Side-chain swaps in a minibinder against a DUF4376 domain-containing protein

The target is a DUF4376 domain-containing protein from Sphingomonadaceae.

Target sequence: MMYLVFGCDPVGDRVLWEEDEVHGNTMSVSLPPDLVTDMLAWNEQMAGAVLATAEATSALARLNSDGANLAKRIAAAVPGGAKVRFLSE

Starting binder sequence: SREEEVKRELRRVRSRLLAKLEGPSREGFEEEAELVERSALYILMRSFIRLMAEVEENPSPEVLDKAEKALEKLRKAEESLRESIRRAAQ

The two are predicted to dock like this:
């Protein structure tokens, strides 16, 4: 059982990491390519919404909902199981 | 060295972001705009802390390439954030 965190990385692509990682190192987890693509597409949109601030209120709500759903998909895709915490913004 | 130059620039960015997060509230800013700015700065700081850790652990050419791209993205992100905050404060 892995304990993972899924959240936005506005300057890179490190959107998934182990909750206990002291080094801040992002561990690679083997995930289906289409799921990885959706995770990175989400990251691009969320990064843009976060930096657009006052103009992004409804986009943030939708993107937080999408992120929570992606966290469920990630947890279901990890061999051996995972609990994935989504960091909403 | 390239590794040391990247590490130095990342530390400079971290210090700049931290100063903005710990600084006093700006006079004339609406409370909502200031809260949104601090949220964006926190997310950027979290990303840079993790990037710095990756460079410290594995300063490979690939990781250094990513770090340099992240520094350029930050430059653009800071300008975009500054303009967004300026519009929100009107």

Every structure and binding outcome described here is computed, and none has been measured.

The first step makes two swaps in the binder's second helix, Ala40Asn and Ile49Lys. Predicted affinity rises, and this design becomes the current lead. Ala40 only grazes the target's Val50, whereas the longer asparagine rests against it. Position 49 makes no lasting contact with either side chain. Elsewhere, binder Leu44 and Lys73 settle against target Leu51, and Lys73 hydrogen-bonds to the backbone of target Pro10, while binder Val36, Arg46 and Ser84 give up contacts. Neither swap can be credited alone.

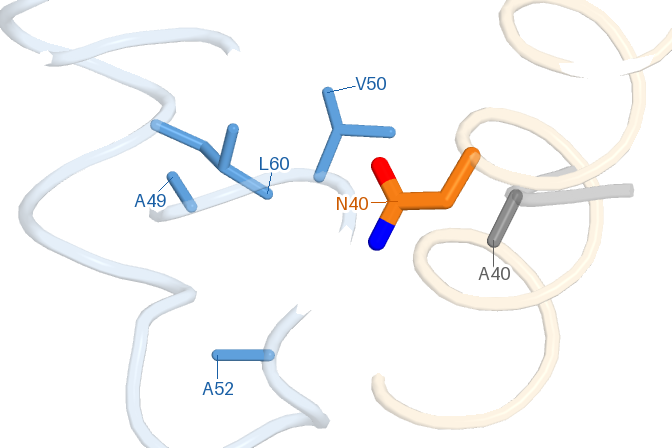
Ala40Asn near target Ala49, Val50, Ala52 and Leu60, with the old side chain gray, the new one orange and the target's residues blue. These views use one predicted model apiece and draw its polar contacts as dashes; the discussion ignores those that don't recur across predictions.

Next, Glu57Tyr in the same helix is predicted to be helpful and joins the lead. The glutamate both touches and hydrogen-bonds to the target's His23. Tyrosine keeps the touch without the bond, which suggests that a broad aromatic face suits this histidine better.

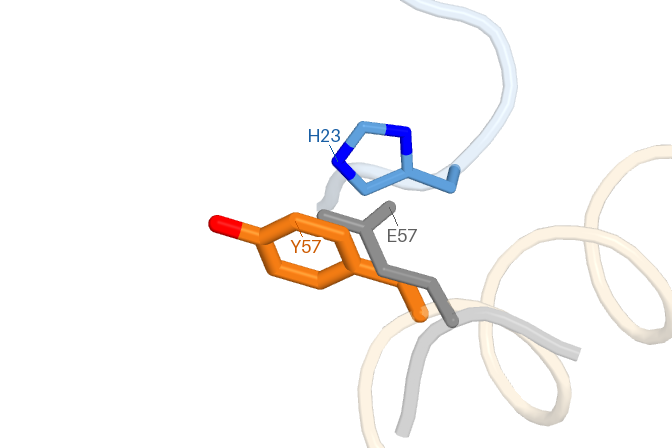
Glu57Tyr beside target His23.

With Ala70Phe, in the binder's third helix, predicted affinity falls sharply, so alanine stays. Its methyl group lies against target Val11, and the phenylalanine variant yields no reliable model of the complex. There is probably no room for a ring here.

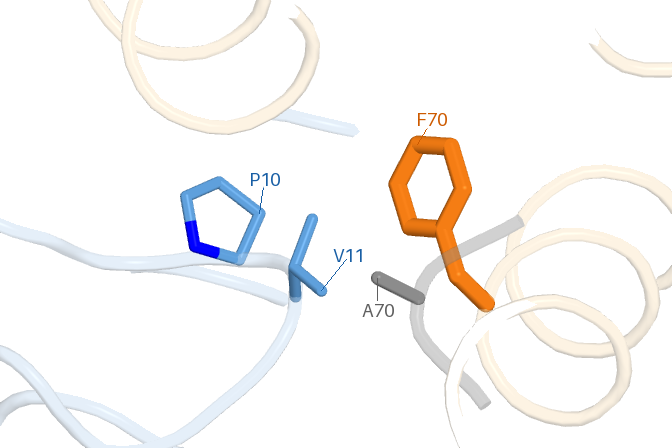
Ala70Phe with target Pro10 and Val11.

Lys66Glu, also in the third helix, is predicted to be harmless but no improvement, and the lead is unchanged. Lysine only brushes target Arg14. Glutamate forms a salt bridge with it, but also comes close to the negative charge of target Asp13, so attraction and repulsion may cancel.

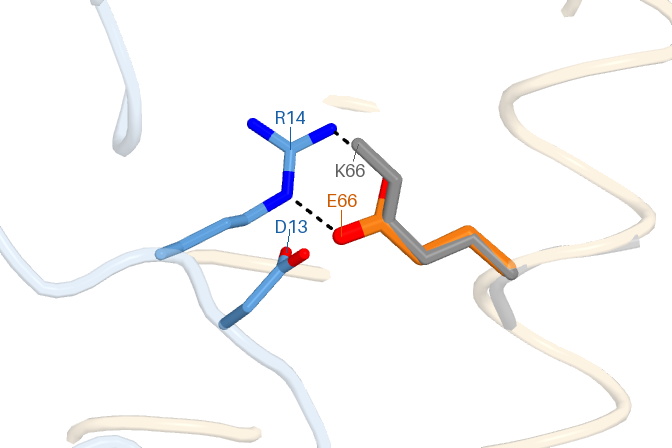
Lys66Glu near target Asp13 and Arg14.

The following step, Ala33Tyr in the second helix, lowers predicted affinity and is dropped. Alanine has no regular partner, and tyrosine reaches target Ala54. However, binder Leu51 leaves target Arg14, and binder Tyr57 leaves target His23. A contact added at one end of the helix may be disturbing the fit at the other.

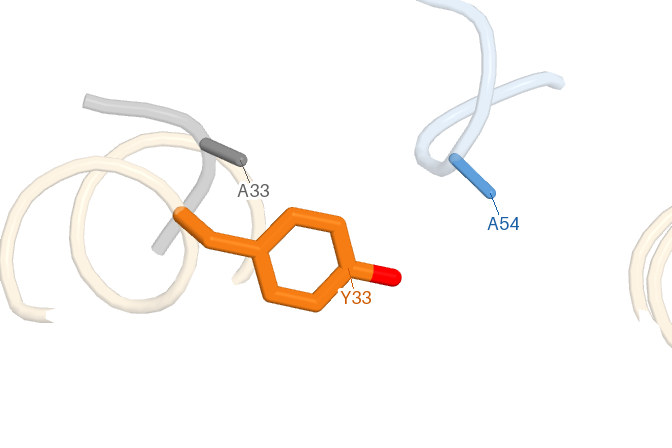
Ala33Tyr beside target Ala54.

Ser47Thr and Leu51Gln, made together in the second helix, are predicted to be very harmful, and neither is kept. In the lead, Ser47 hydrogen-bonds to target Asp9 and Arg14, and the binder's Leu51 leans on that same arginine. The variant cannot be placed on the target with confidence, and this step cannot divide the blame.

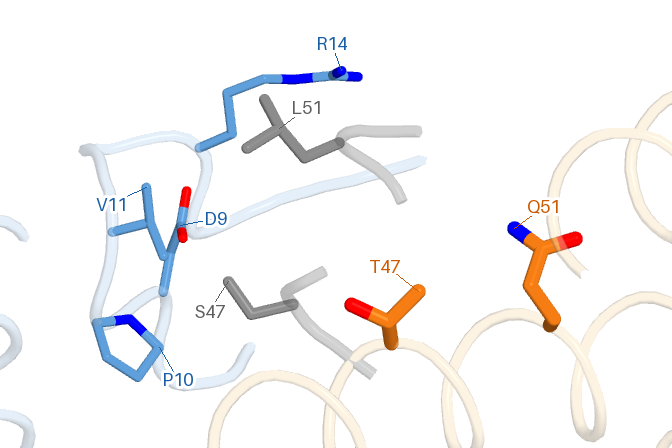
Ser47Thr and Leu51Gln with target Asp9, Pro10, Val11 and Arg14.

Predicted affinity also falls steeply with Ser47Val, so serine remains. Again no dependable complex emerges. Valine lacks the hydroxyl needed to bond with target Asp9. Threonine has that hydroxyl but shares valine's branched shape, so the two steps together suggest a site too tight for branching.

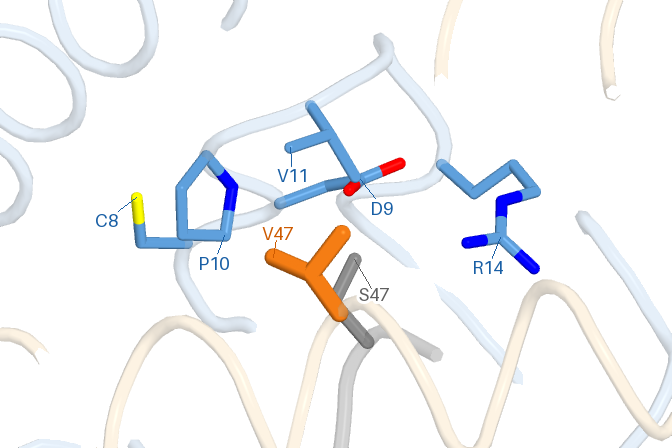
Ser47Val, laid onto the earlier design's pose, with target Cys8, Asp9, Pro10, Val11 and Arg14.

Tyr42Arg, in the second helix, raises predicted affinity and gives a new lead. Tyrosine makes no sustained contact, whereas arginine lies along the target's Glu89 and forms a salt bridge with it. A long, positive side chain seems well matched to this acidic end of the target chain.

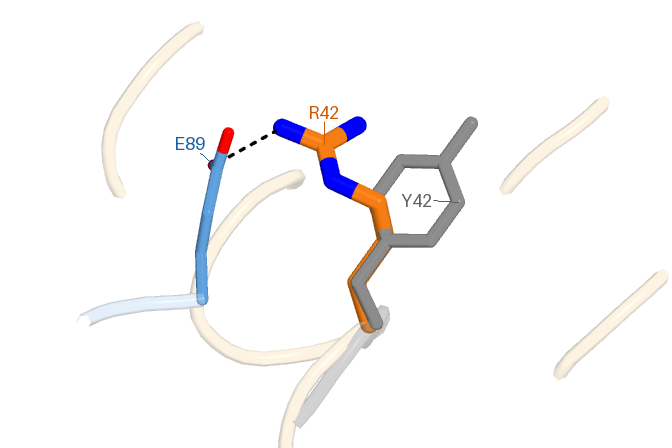
Tyr42Arg beside target Glu89.

Tyr57Asn is predicted to be harmful, and the lead keeps its tyrosine. The shorter asparagine hardly reaches target His23, and binder Leu51 also loses touch with target Arg14. Of the three side chains tried here, the aromatic one fares best, plausibly because it offers the histidine the most surface.

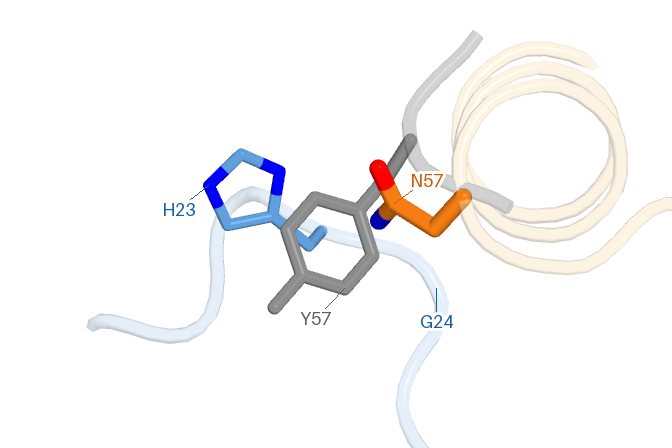
Tyr57Asn near target His23 and Gly24.

When Val36Met is tried in the second helix, predicted affinity falls, and the swap is discarded. Valine sits against target Ala56, while the longer methionine meets target Thr57 instead. The salt bridge from binder Arg42 to target Glu89 also disappears, perhaps because the extra length shifts the helix.

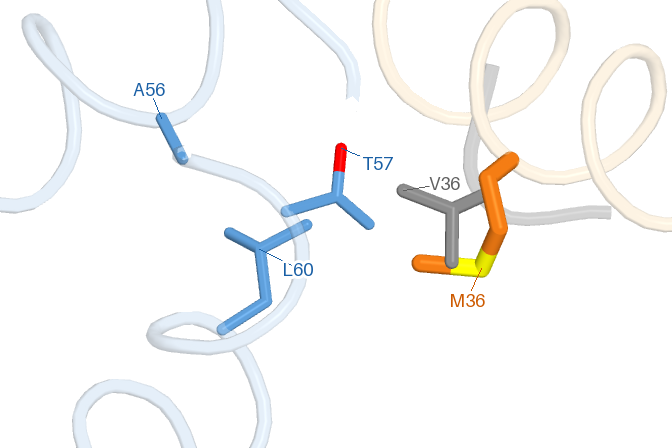
Val36Met with target Ala56, Thr57 and Leu60.

Leu44Tyr, further along that helix, brings a large fall in predicted affinity and is rejected. Leucine nestles against the target's Pro10 and Leu51, both nonpolar. With tyrosine the binding arrangement becomes uncertain, possibly because a rigid ring with a polar tip fits this patch poorly.

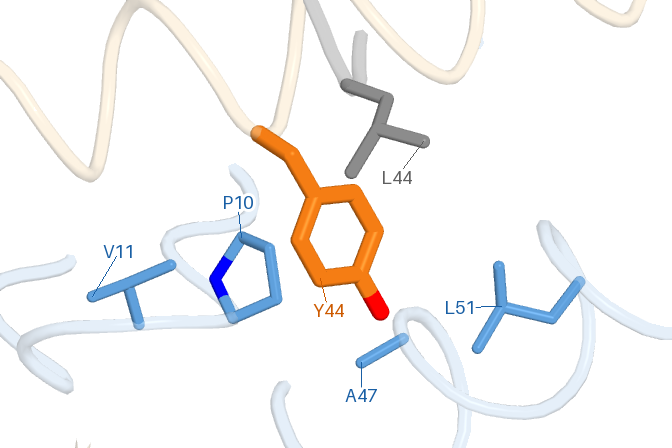
Leu44Tyr with target Pro10, Val11, Ala47 and Leu51.

The next step pairs Leu44Ile with Ala53Ser in the second helix. The pair is predicted to be harmful and is not carried forward. Isoleucine keeps leucine's partners and adds target Val50, while position 53 moves from target His23 to Val22. Binder Ser39 also gains a hydrogen bond to the backbone of target Glu89. These contacts do not explain the decline, and either swap could be responsible.

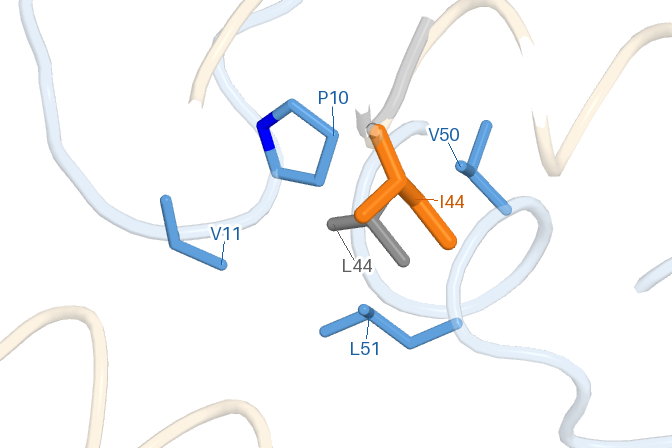
Leu44Ile with target Pro10, Val11, Val50 and Leu51.

Lys73Trp, in the third helix, is predicted to be strongly harmful, so lysine stays. Lysine does two jobs: its carbon chain lies against target Val11 and Leu51, and it hydrogen-bonds to the backbone of target Pro10. Tryptophan touches all three residues but loses the bond. Binder Ser47 also loses its backbone hydrogen bond to target Arg14, and binder Leu51 parts from that arginine, so the bulky ring may be unsettling the fit along the loop.

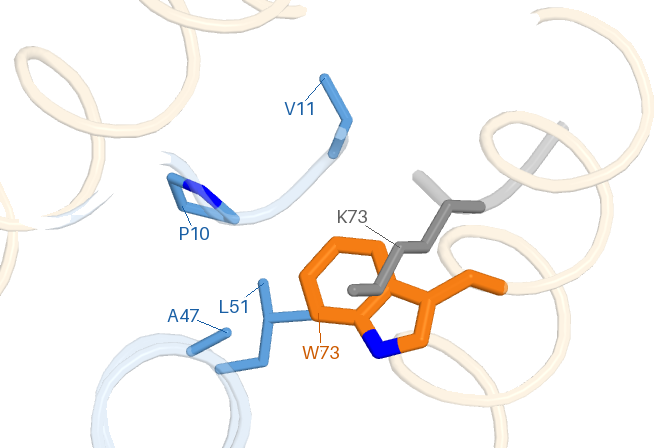
Lys73Trp with target Pro10, Val11, Ala47 and Leu51.

Combining Asn40Arg with Leu51Gln lowers predicted affinity, and the lead stands. Arginine still touches target Val50 and adds hydrogen bonds to the backbone of target Ala49 and Ala52. Glutamine hydrogen-bonds to target Arg14, where leucine simply packed. Meanwhile, binder Leu44 slides from target Leu51 to Val50. The new bonds may not repay the altered packing, though the swaps cannot be separated. Since a complex is still modelled with Gln51, threonine looks the likelier cause of the earlier Ser47Thr and Leu51Gln result.

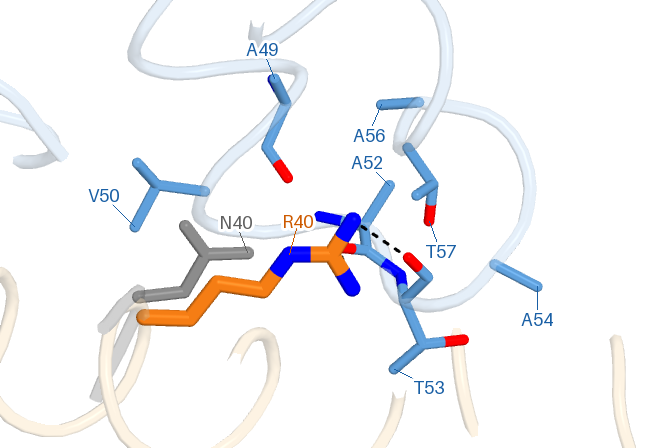
Asn40Arg with target Ala49, Val50, Ala52, Thr53, Ala54, Ala56 and Thr57.

Predicted affinity falls a long way with Ile43Arg in the second helix, and isoleucine is retained. It sits among the target's Pro10, Val50 and Glu89, and the arginine variant finds no convincing placement. Despite the nearby glutamate, this site probably needs a compact, nonpolar side chain.

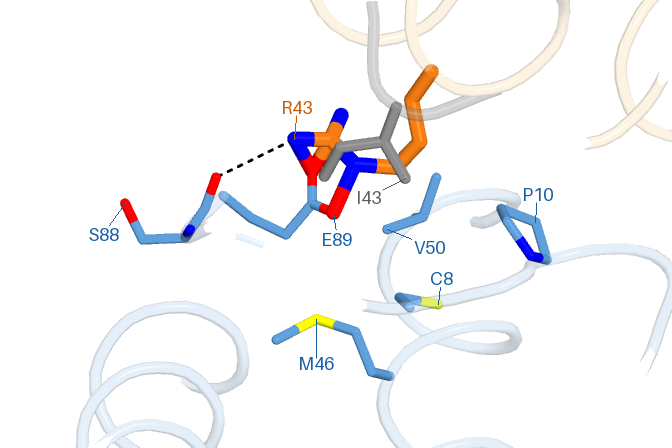
Ile43Arg with target Cys8, Pro10, Met46, Val50, Ser88 and Glu89.

Another step combines Asn58Arg, in the loop after the second helix, with Lys66Glu. Together they are predicted to be very harmful, and both are dropped. Asn58 has no stable partner, and arginine only skims target His23. Glu66 again pairs with target Arg14 while approaching Asp13. The binder loses the Arg42 salt bridge, along with the Ser47 backbone bond and Leu51 packing at target Arg14. Lys66Glu alone made little difference in an earlier lead, so suspicion falls on Arg58 or the combination.

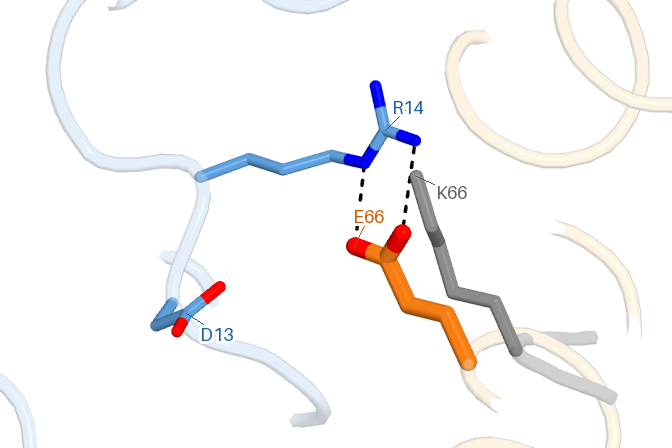
Lys66Glu with target Asp13 and Arg14.

The best design overall carries Ala40Asn, Tyr42Arg, Ile49Lys and Glu57Tyr. Its predicted affinity is far above that of the starting binder, and its interface is modelled with confidence.

Final binder sequence: SREEEVKRELRRVRSRLLAKLEGPSREGFEEEAELVERSNLRILMRSFKRLMAEVEYNPSPEVLDKAEKALEKLRKAEESLRESIRRAAQ

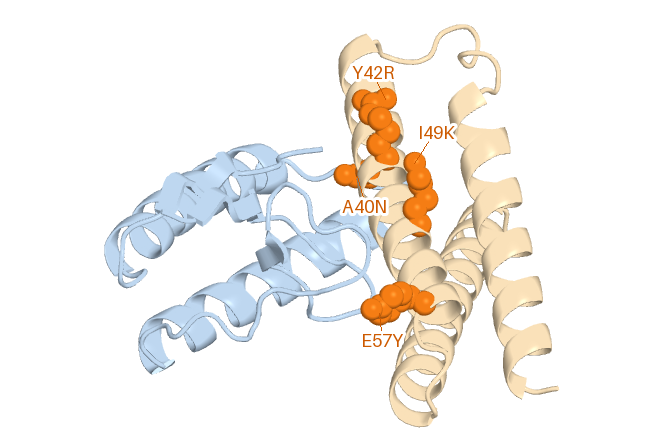
The whole final complex, with the target pale blue, the binder pale orange and the side chains that differ from the start as orange spheres.

The predictions favor a binder that fits closely around the target's loop from Cys8 to Arg14 and its helical residues Val50 and Leu51. On the binder, that means nonpolar Ile43 and Leu44 against target Pro10, a small serine at 47 bonding to target Asp9, alanine at 70 against target Val11, and a slender lysine at 73 reaching the target backbone. Binder Arg46 and Arg50 also bond to the loop's backbone, while Leu51 and Glu54 engage target Arg14, although these positions were not varied singly.

Around this core, the models prefer a positive side chain at binder position 42 for target Glu89, an aromatic one at 57 for target His23, and valine over methionine at 36. Asn40, against target Val50, is favored as part of a pair with Lys49. They disfavor aromatic bulk at 33, 44, 70 and 73, branching at 47 and arginine at 43, and they give little reward for new contacts that come at the expense of the existing fit.